Side-chain swaps in a minibinder against an NTF2 family protein

The target is a nuclear transport factor 2 (NTF2) family protein from Actinomycetota, possibly just one domain of it. The site is a largely nonpolar patch around a helix and nearby loops, with charged residues along its edges. Every structure and binding effect here is computed, and none has been measured.

Target: MGPIASERDPRITVDAMLQAVNEHQLEKLAASFDADYVNETPSHPERSFRGNAQVKKNWAQIFASIPDVTARVVSSVVDGERAWVELEMSGSKIDGASFLMRGVVIFAVGEDVIRSARFYLEPVEETSGDVDAAVNRVIRSSDRDT

Starting binder, 66 residues: MPVVDELRELAELAEDPRLKLFGMNAVKIAKELYDSGDEDYEDFATEMLTNFIELYERLVAKDRAQ

In silico complex, binder last:
């Protein structure tokens, strides 16, 4: 008998999925997601997709291109069927460049599969100025309006 | 699996260890897709072969710039 912290701790399913990521087990990884899975990327809405077939396609490309990719949980909290998971994903691109992403993913879990997620992961900028520079970028007009 | 075989042969001949690793890893994944009955394995392998050639060309260009 395993531990029963709550009736369906969604982190169990998410942790199994992340283990498949870290072991580069493409079939297990894809199977962790529902066949009708909904993926949202709210900061980049055009990247949204449906289905675990696309998950498999995406991760086949990632495993080929970043053969040492790993994911690490920084922290997480549970809200019902949702797990709010702060993630770091890291590795080395084939040309030697660093691959590093950080952020939060909100996974919704049902019947031991991930049914939907909202991804707030972004590349880490290694040279990005201080906070004053960052605020100035946010409040200044962009040339893209011209 | 002719595209997968071609990629494997190129990866085995690659002198750059990064290029070799990419090719060998891509072959491994293509075989996993094939073994699972995924009909996209050949399209995946074709894309990886294209990426292999592009990576080779980028690495050659980088060496020339040094």
């Amino acid at each position: 008998m395993g531990p029963i912290a709550s009736e369906r701790d969604p982190r169990i399913t998410v942790d199994a999925m992340l283990q498949a990521v870290n072991e580069h087990q493409l079939e297990k990884l894809a199977a962790s997601f529902d066949a009708d899975y909904v993926n949202e990327t709210p900061s980049h809405p055009e990247r949204s997709f449906r289905g675990n077939a696309q998950v498999k396609k995406n991760w086949a490309q990632i495993f080929a291109s970043i053969p040492d990719v790993t994911a690490r949980v920084v922290s997480s909290v549970v809200d019902g069927e949702r797990a709010w998971v702060e993630l770091e994903m890291s590795g080395s691109k084939i040309d030697g460049a660093s691959f590093l992403m950080r952020g939060v993913v909100i996974f919704a879990v049902g019947e031991d599969v991930i049914r939907s997620a909202r991804f707030y992961l972004e590349p880490v900028e290694e040279t990005s100025g201080d906070v004053d520079a960052a605020v100035n970028r946010v409040i200044r007009s962009s040339d893209r309006d011209t | 699996m002719p595209v997968v075989d071609e990629l494997r042969e190129l990866a085995e001949l690659a002198e750059d260890p990064r290029l070799k690793l990419f090719g060998m890893n891509a072959v491994k994944i293509a075989k996993e897709l094939y073994d699972s009955g995924d009909e996209d394995y050949e399209d995946f392998a074709t894309e990886m072969l294209t990426n292999f050639i592009e990576l080779y060309e980028r690495l050659v260009a980088k060496d020339r710039a040094q």

The binder starts out using helices 2 and 3. Its I29 and F44 cover the target's A60, while its F22 lies across the target's A64, S65 and I94. Its N25 hydrogen bonds to the backbone of target F63, and its D38 forms a salt bridge with target K56. Each variant is made from the running best, and all swaps are on the binder.

1. L55->E on the binder: predicted binding up vs. the running best. The leucine in helix 3 rests against the target's I94 and D95. Glutamate keeps only the I94 contact, and binder R18 picks up target G96. Perhaps this edge tolerates a side chain with a nonpolar stem and a polar tip, though the contacts don't clearly explain the gain. E55 is carried forward.

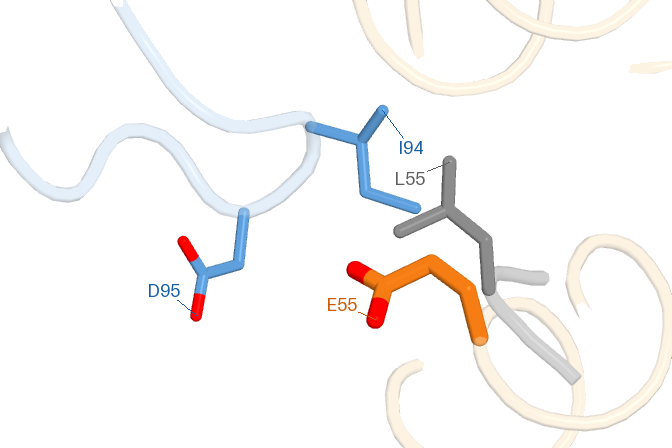
L55->E beside target I94 and D95, with the old side chain gray, the new one orange and target residues blue. Only one of the repeated predictions is pictured each time, with dashes for its possible hydrogen bonds; the text follows the consensus of the predictions, so the two can differ.

2. Should R18->F and E55->F be adopted, the target is predicted to be held much more weakly. Both phenylalanines touch the target's I94, but position 18, in helix 2, loses target G96. Two rigid rings may suit this exposed loop less well than flexible, charged side chains. Their separate effects are unknown.

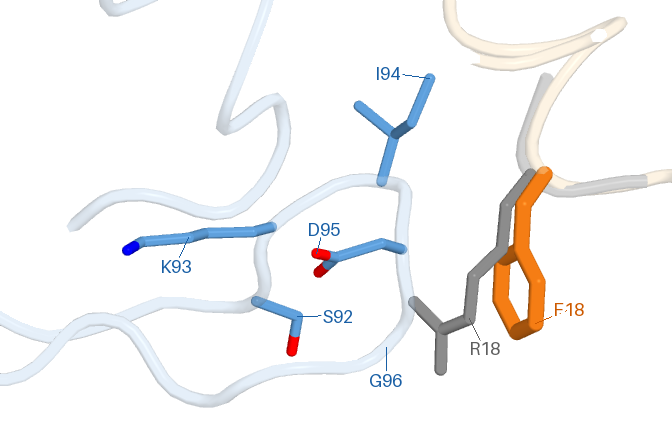
R18->F beside the target loop from S92 to G96.

3. F22->A with E47->D is expected to weaken binding. Alanine in helix 2 keeps the target's I94 but gives up A64 and S65. In helix 3, the shorter aspartate loses the hydrogen bond that E47 makes to target Q61. Binder L19 now reaches I94, apparently without making up for these losses.

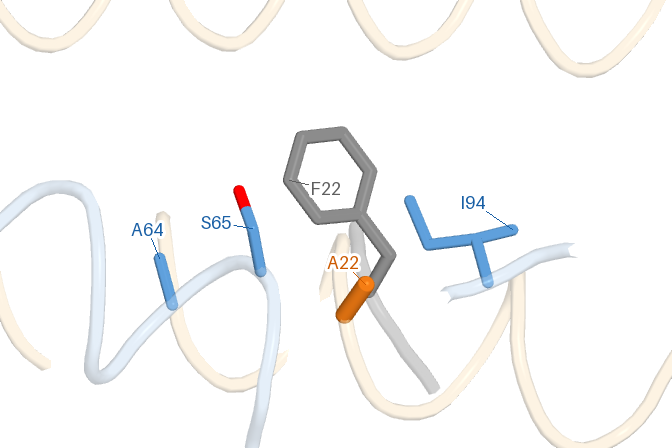
F22->A with target A64, S65 and I94.

4. F22->L on the binder: computed binding down vs. the running best. Leucine still meets the target's S65 and I94 but lets go of A64, which binder M48 now contacts. As this swap comes alone, it suggests that being hydrophobic is not enough at 22, and that the ring's breadth helps span the helix and the loop.

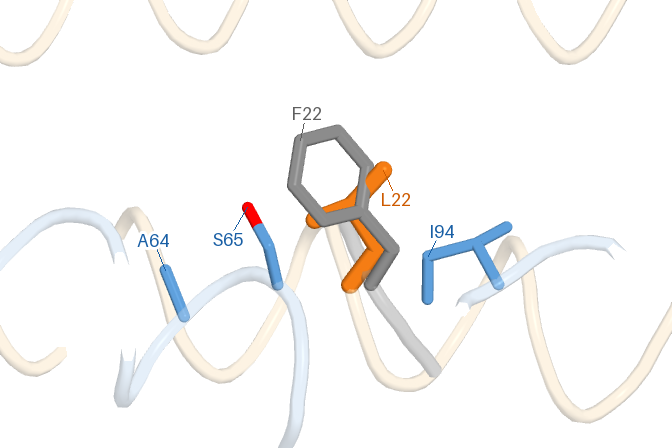
F22->L with target A64, S65 and I94.

5. Should L33->M and E55->P be adopted, the modelled hold on the target becomes far weaker. Methionine in helix 2 turns a faint contact with target L26 into a firmer one. Proline has no lasting contact with the target, and binder R18 loses target G96. Proline lacks the backbone NH for a helical hydrogen bond, so it is the likelier culprit, though it isn't tested alone.

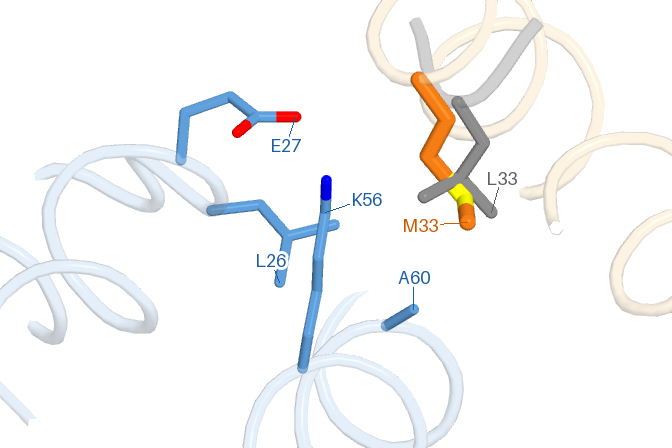
L33->M among target L26, E27, K56 and A60.

6. A26->G is expected to weaken binding sharply. Both residues only graze the target's A64, and binder M48 loses its contact with target Q61. That seems too little to explain such a drop. Glycine is a poor helix former, so removing the methyl group may loosen helix 2 or its fit against the rest of the binder.

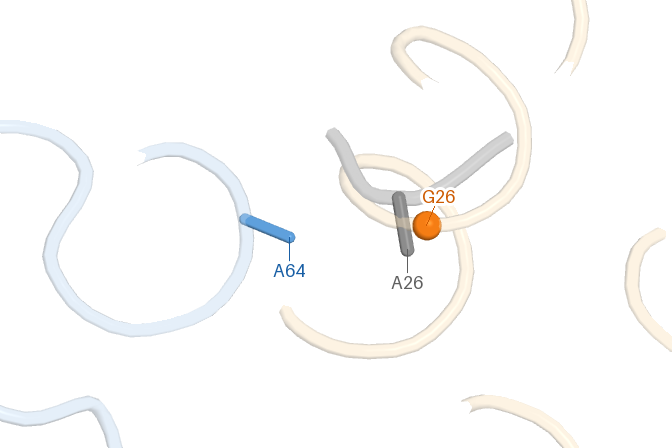
Binder A26->G opposite target A64.

7. N25->L, I29->L and F44->I on the binder: predicted binding far down vs. the running best. In the running best, I29 covers the target's A60, F63 and A64, F44 covers A60 and Q61, and N25 sits lightly by F63, A64 and P67. The variant has no reliable bound arrangement. All three replacements are hydrophobic, so shape may matter more than greasiness here, but no single swap can be blamed.

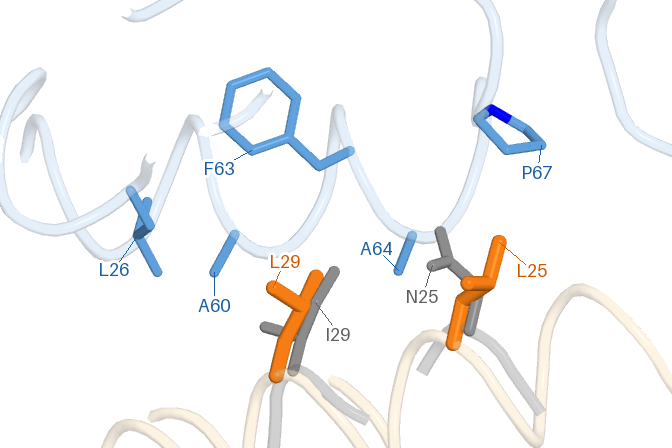
I29->L and N25->L with target L26, A60, F63, A64 and P67.

8. Should S36->D be adopted, the target is predicted to be held about equally tightly. Serine, at the end of helix 2, hydrogen bonds to the target's E27. Aspartate gains a salt bridge to target K56 but puts a negative charge beside E27, and these plausibly cancel. Elsewhere, binder F44 gains target A64 while binder E47 loses its bond to target Q61. S36 stays.

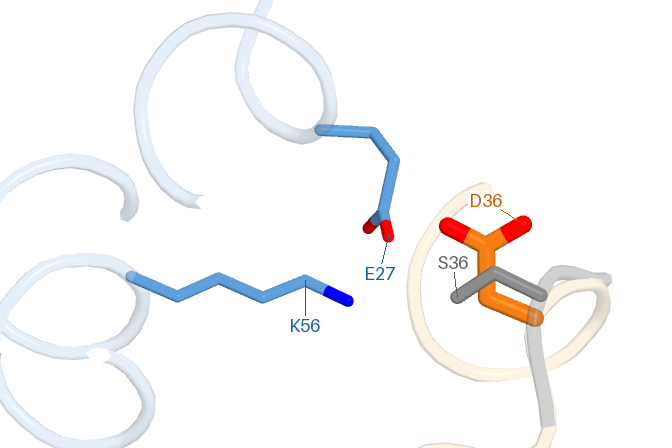
S36->D near target E27 and K56.

9. F22->Y with I29->L is expected to weaken binding. Tyrosine keeps phenylalanine's contacts with the target's A64, S65 and I94. Leucine keeps F63 and A64 but loses A60. Isoleucine branches nearer the backbone, which may help it fill the space over that small alanine, although a cost from tyrosine's hydroxyl can't be excluded.

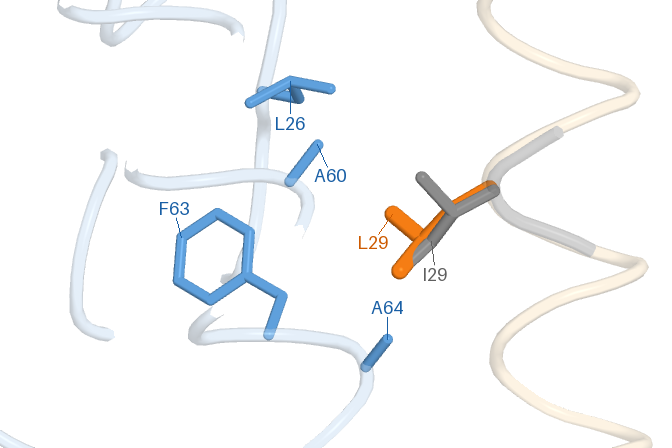
I29->L with target L26, A60, F63 and A64.

10. F22->Q and F44->M on the binder: modelled binding far down vs. the running best. One ring covers the target's A64, S65 and I94, and the other its A60 and Q61. With both replaced by flexible chains, the binder finds no dependable placement. Losing two broad nonpolar surfaces at once is a plausible cause.

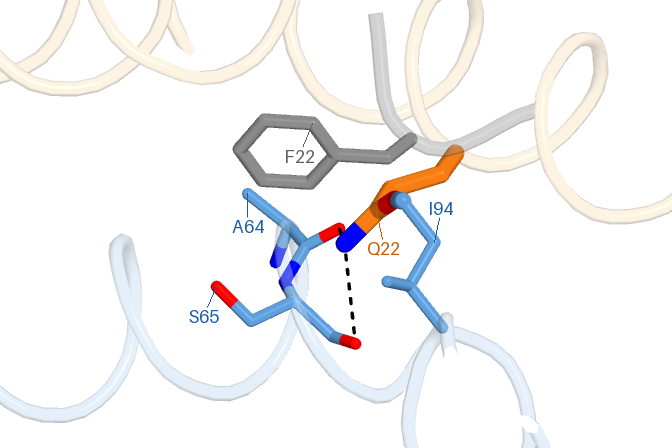
F22->Q with target A64, S65 and I94.

11. Should L33->Q be adopted, the target is predicted to be held more weakly. Leucine only brushes the target's L26 and K56, and glutamine only brushes A60, while binder F44 gains target A64. Those contacts explain little. Position 33 may prefer a nonpolar side chain, since an amide here finds no hydrogen bond partner on the target.

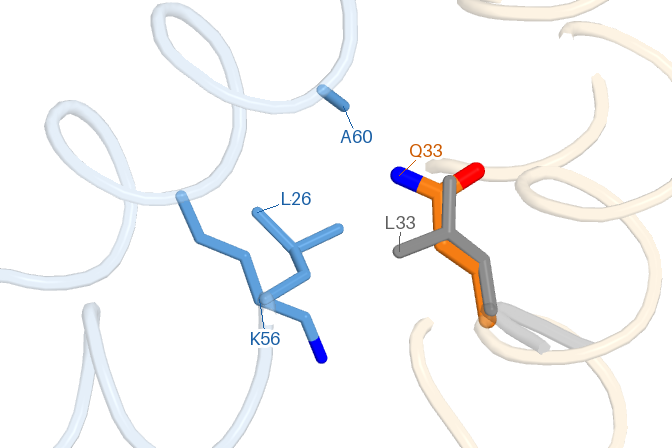
L33->Q with target L26, K56 and A60.

12. N25->Y, F44->H and R58->I are expected to weaken binding greatly. The binder is modelled in a different pose. Y25 lies against the target's E86, R102, G103 and V104 and hydrogen bonds to the R102 backbone. H44 leaves target A60 and Q61 for a glancing contact with R144, and position 58 in helix 3 trades a faint touch on target D95 for one on R118. The new contacts probably reflect losing the original fit.

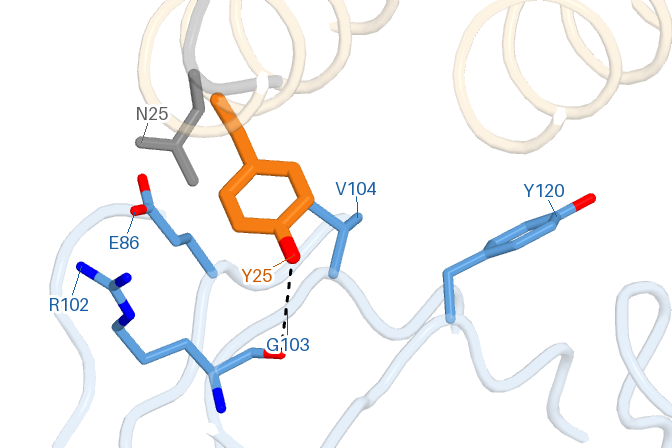
N25->Y with target E86, R102, G103, V104 and Y120, with the old binder laid onto the new pose.

13. F22->Y and D38->N on the binder: predicted binding down vs. the running best. Tyrosine touches the target's S65 and I94 but misses A64. The neutral asparagine, in the loop between helices 2 and 3, gives up the salt bridge to target K56. Binder F44 and E55 gain target A64 and D95 respectively, while binder R18 loses I94. The missing charge pair may matter in this pose, but either swap could contribute.

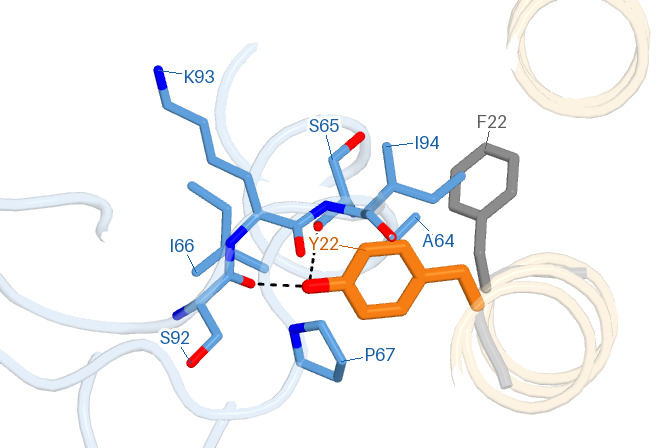
F22->Y with target A64 to P67 and S92 to I94.

14. Should D38->E and E47->T be adopted, the target is predicted to be held more tightly. Glutamate keeps the salt bridge to the target's K56, and its extra methylene may be what lets it also lie against that lysine. Threonine gives up the hydrogen bond to target Q61, so that bond looks dispensable. Binder F44 gains target A64, and binder E55 gains D95. Both swaps are carried forward, with shared credit.

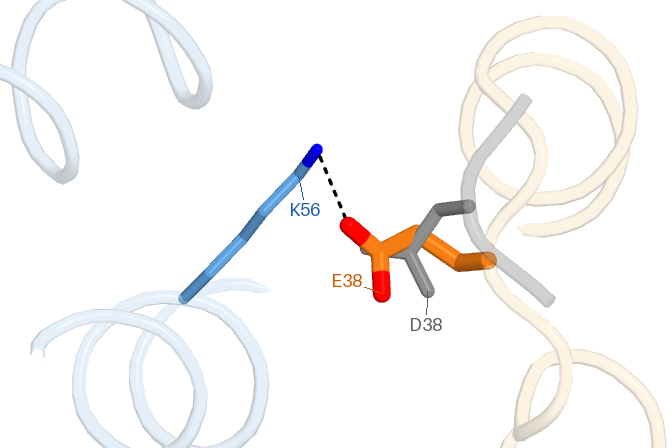
D38->E beside target K56.

15. M48->L is expected to weaken binding sharply. Methionine in helix 3 rests on the target's Q61, whereas leucine just skims A60, Q61 and A64. Binder F44 trades Q61 and A64 for K56, and binder R18 loses target G96, though binder L33 gains target L26 and K56. The long, unbranched methionine seems to fit where a branched side chain unsettles its neighbors.

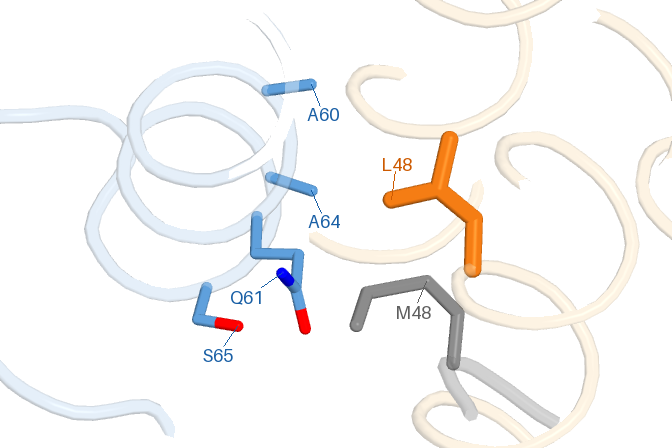
M48->L with target A60, Q61, A64 and S65.

16. L21->A, F22->M and I29->Y on the binder: computed binding down vs. the running best. Alanine loses the target's P67, and methionine keeps only I94. Tyrosine retains A60, F63 and A64 and adds L26. Binder N25 and L33 gain contacts, while R18, F44 and E55 lose some. Any benefit from more bulk at 29 may be outweighed by thinner coverage at 21 and 22.

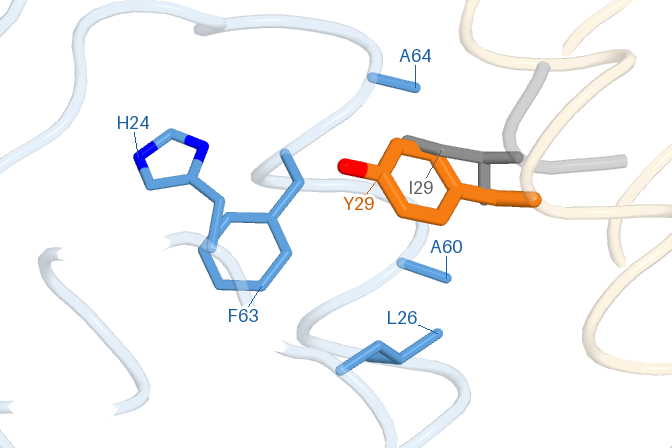
I29->Y with target H24, L26, A60, F63 and A64.

17. Should F22->H be adopted, the modelled hold on the target becomes weaker. Histidine hydrogen bonds to the backbone of the target's S65 and touches P67 and I94, but leaves A64. Binder L21 loses P67, while binder L33 and M48 gain A60 and A64 respectively. The new bond apparently doesn't repay the move to a smaller, more polar ring.

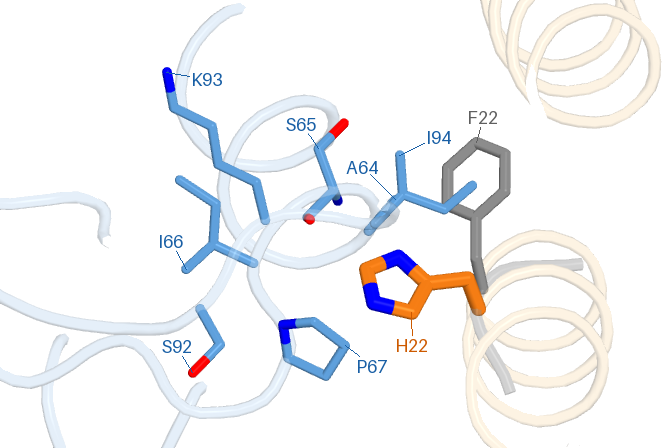
F22->H with target A64 to P67 and S92 to I94.

18. F22->M, N25->F and E38->A are expected to weaken binding greatly. Together they remove the ring over the target's A64, S65 and I94, add bulk near A64 and P67, and delete the charge that pairs with K56. No trustworthy pose emerges, so there are no new contacts to help separate the three effects.

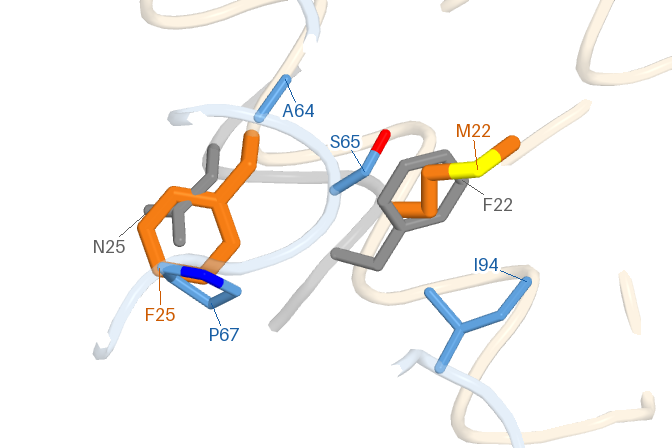
F22->M and N25->F with target A64, S65, P67 and I94.

19. F22->Y, L33->F and E38->H on the binder: predicted binding far up vs. the running best. The pose shifts. Y22 contacts the target's P67 and I94, and F33 lies against K56, K57 and A60, where leucine made only light contact. H38 has no persistent partner, so the K56 salt bridge is gone, but binder D40 forms one with target K57, and binder Y41 meets target A53 and K57. Binder R18, L21 and F44 lose G96, P67 and A64 respectively. A ring at 33 could suit the lysines' long nonpolar stems, but no variant isolates any of these swaps. All three are kept.

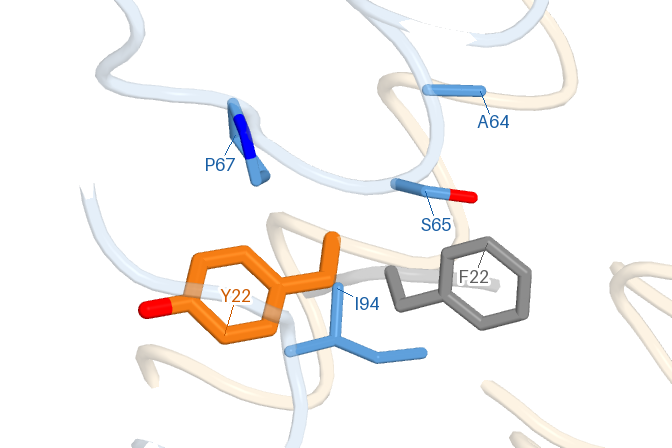
F22->Y with target A64, S65, P67 and I94.

Variant 19 is the overall best, with a confidently modelled interface and far better predicted binding than the start. Its net changes are F22->Y, L33->F, D38->H, E47->T and L55->E.

Final binder: MPVVDELRELAELAEDPRLKLYGMNAVKIAKEFYDSGHEDYEDFATTMLTNFIEEYERLVAKDRAQ

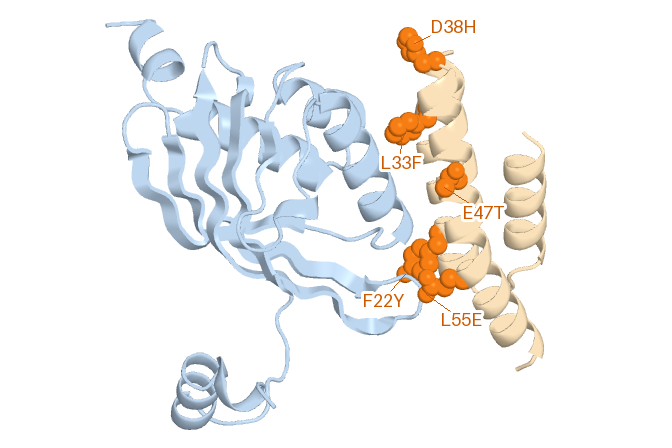
The final complex, target pale blue and binder pale orange, with side chains that differ from the start as orange spheres.

So what does this target want? The predictions favor well-fitted nonpolar coverage of its helix around A60 and A64, supplied by binder I29, F44, M48 and F52. Unbranched methionine is preferred to leucine at 48, and alanine to glycine at 26. The binder's small, polar N25 hydrogen bonds to the target's F63 backbone. Every variant replacing N25 or F44 fares far worse, though always with other swaps present.

Near the target's I94 loop, the models favor a large aromatic at binder position 22. Leucine and histidine each fall short of phenylalanine, and tyrosine succeeds only alongside F33 and H38. Binder E55 and L59 also contact I94, with glutamate preferred to leucine at 55 despite the nearby negative charge of target D95.

At the other end, the favored design lays binder F33 and Y41 against the target's lysine-rich edge and pairs binder D40 with target K57. An acid at 38 appears useful in the earlier pose but is unnecessary after the shift.

The predictions argue against glycine or proline in the contacting helices, glutamine at 33, and stripping out the rings at 22 and 44. They also show no net gain from an acid at 36, where pairing with target K56 means sitting beside target E27.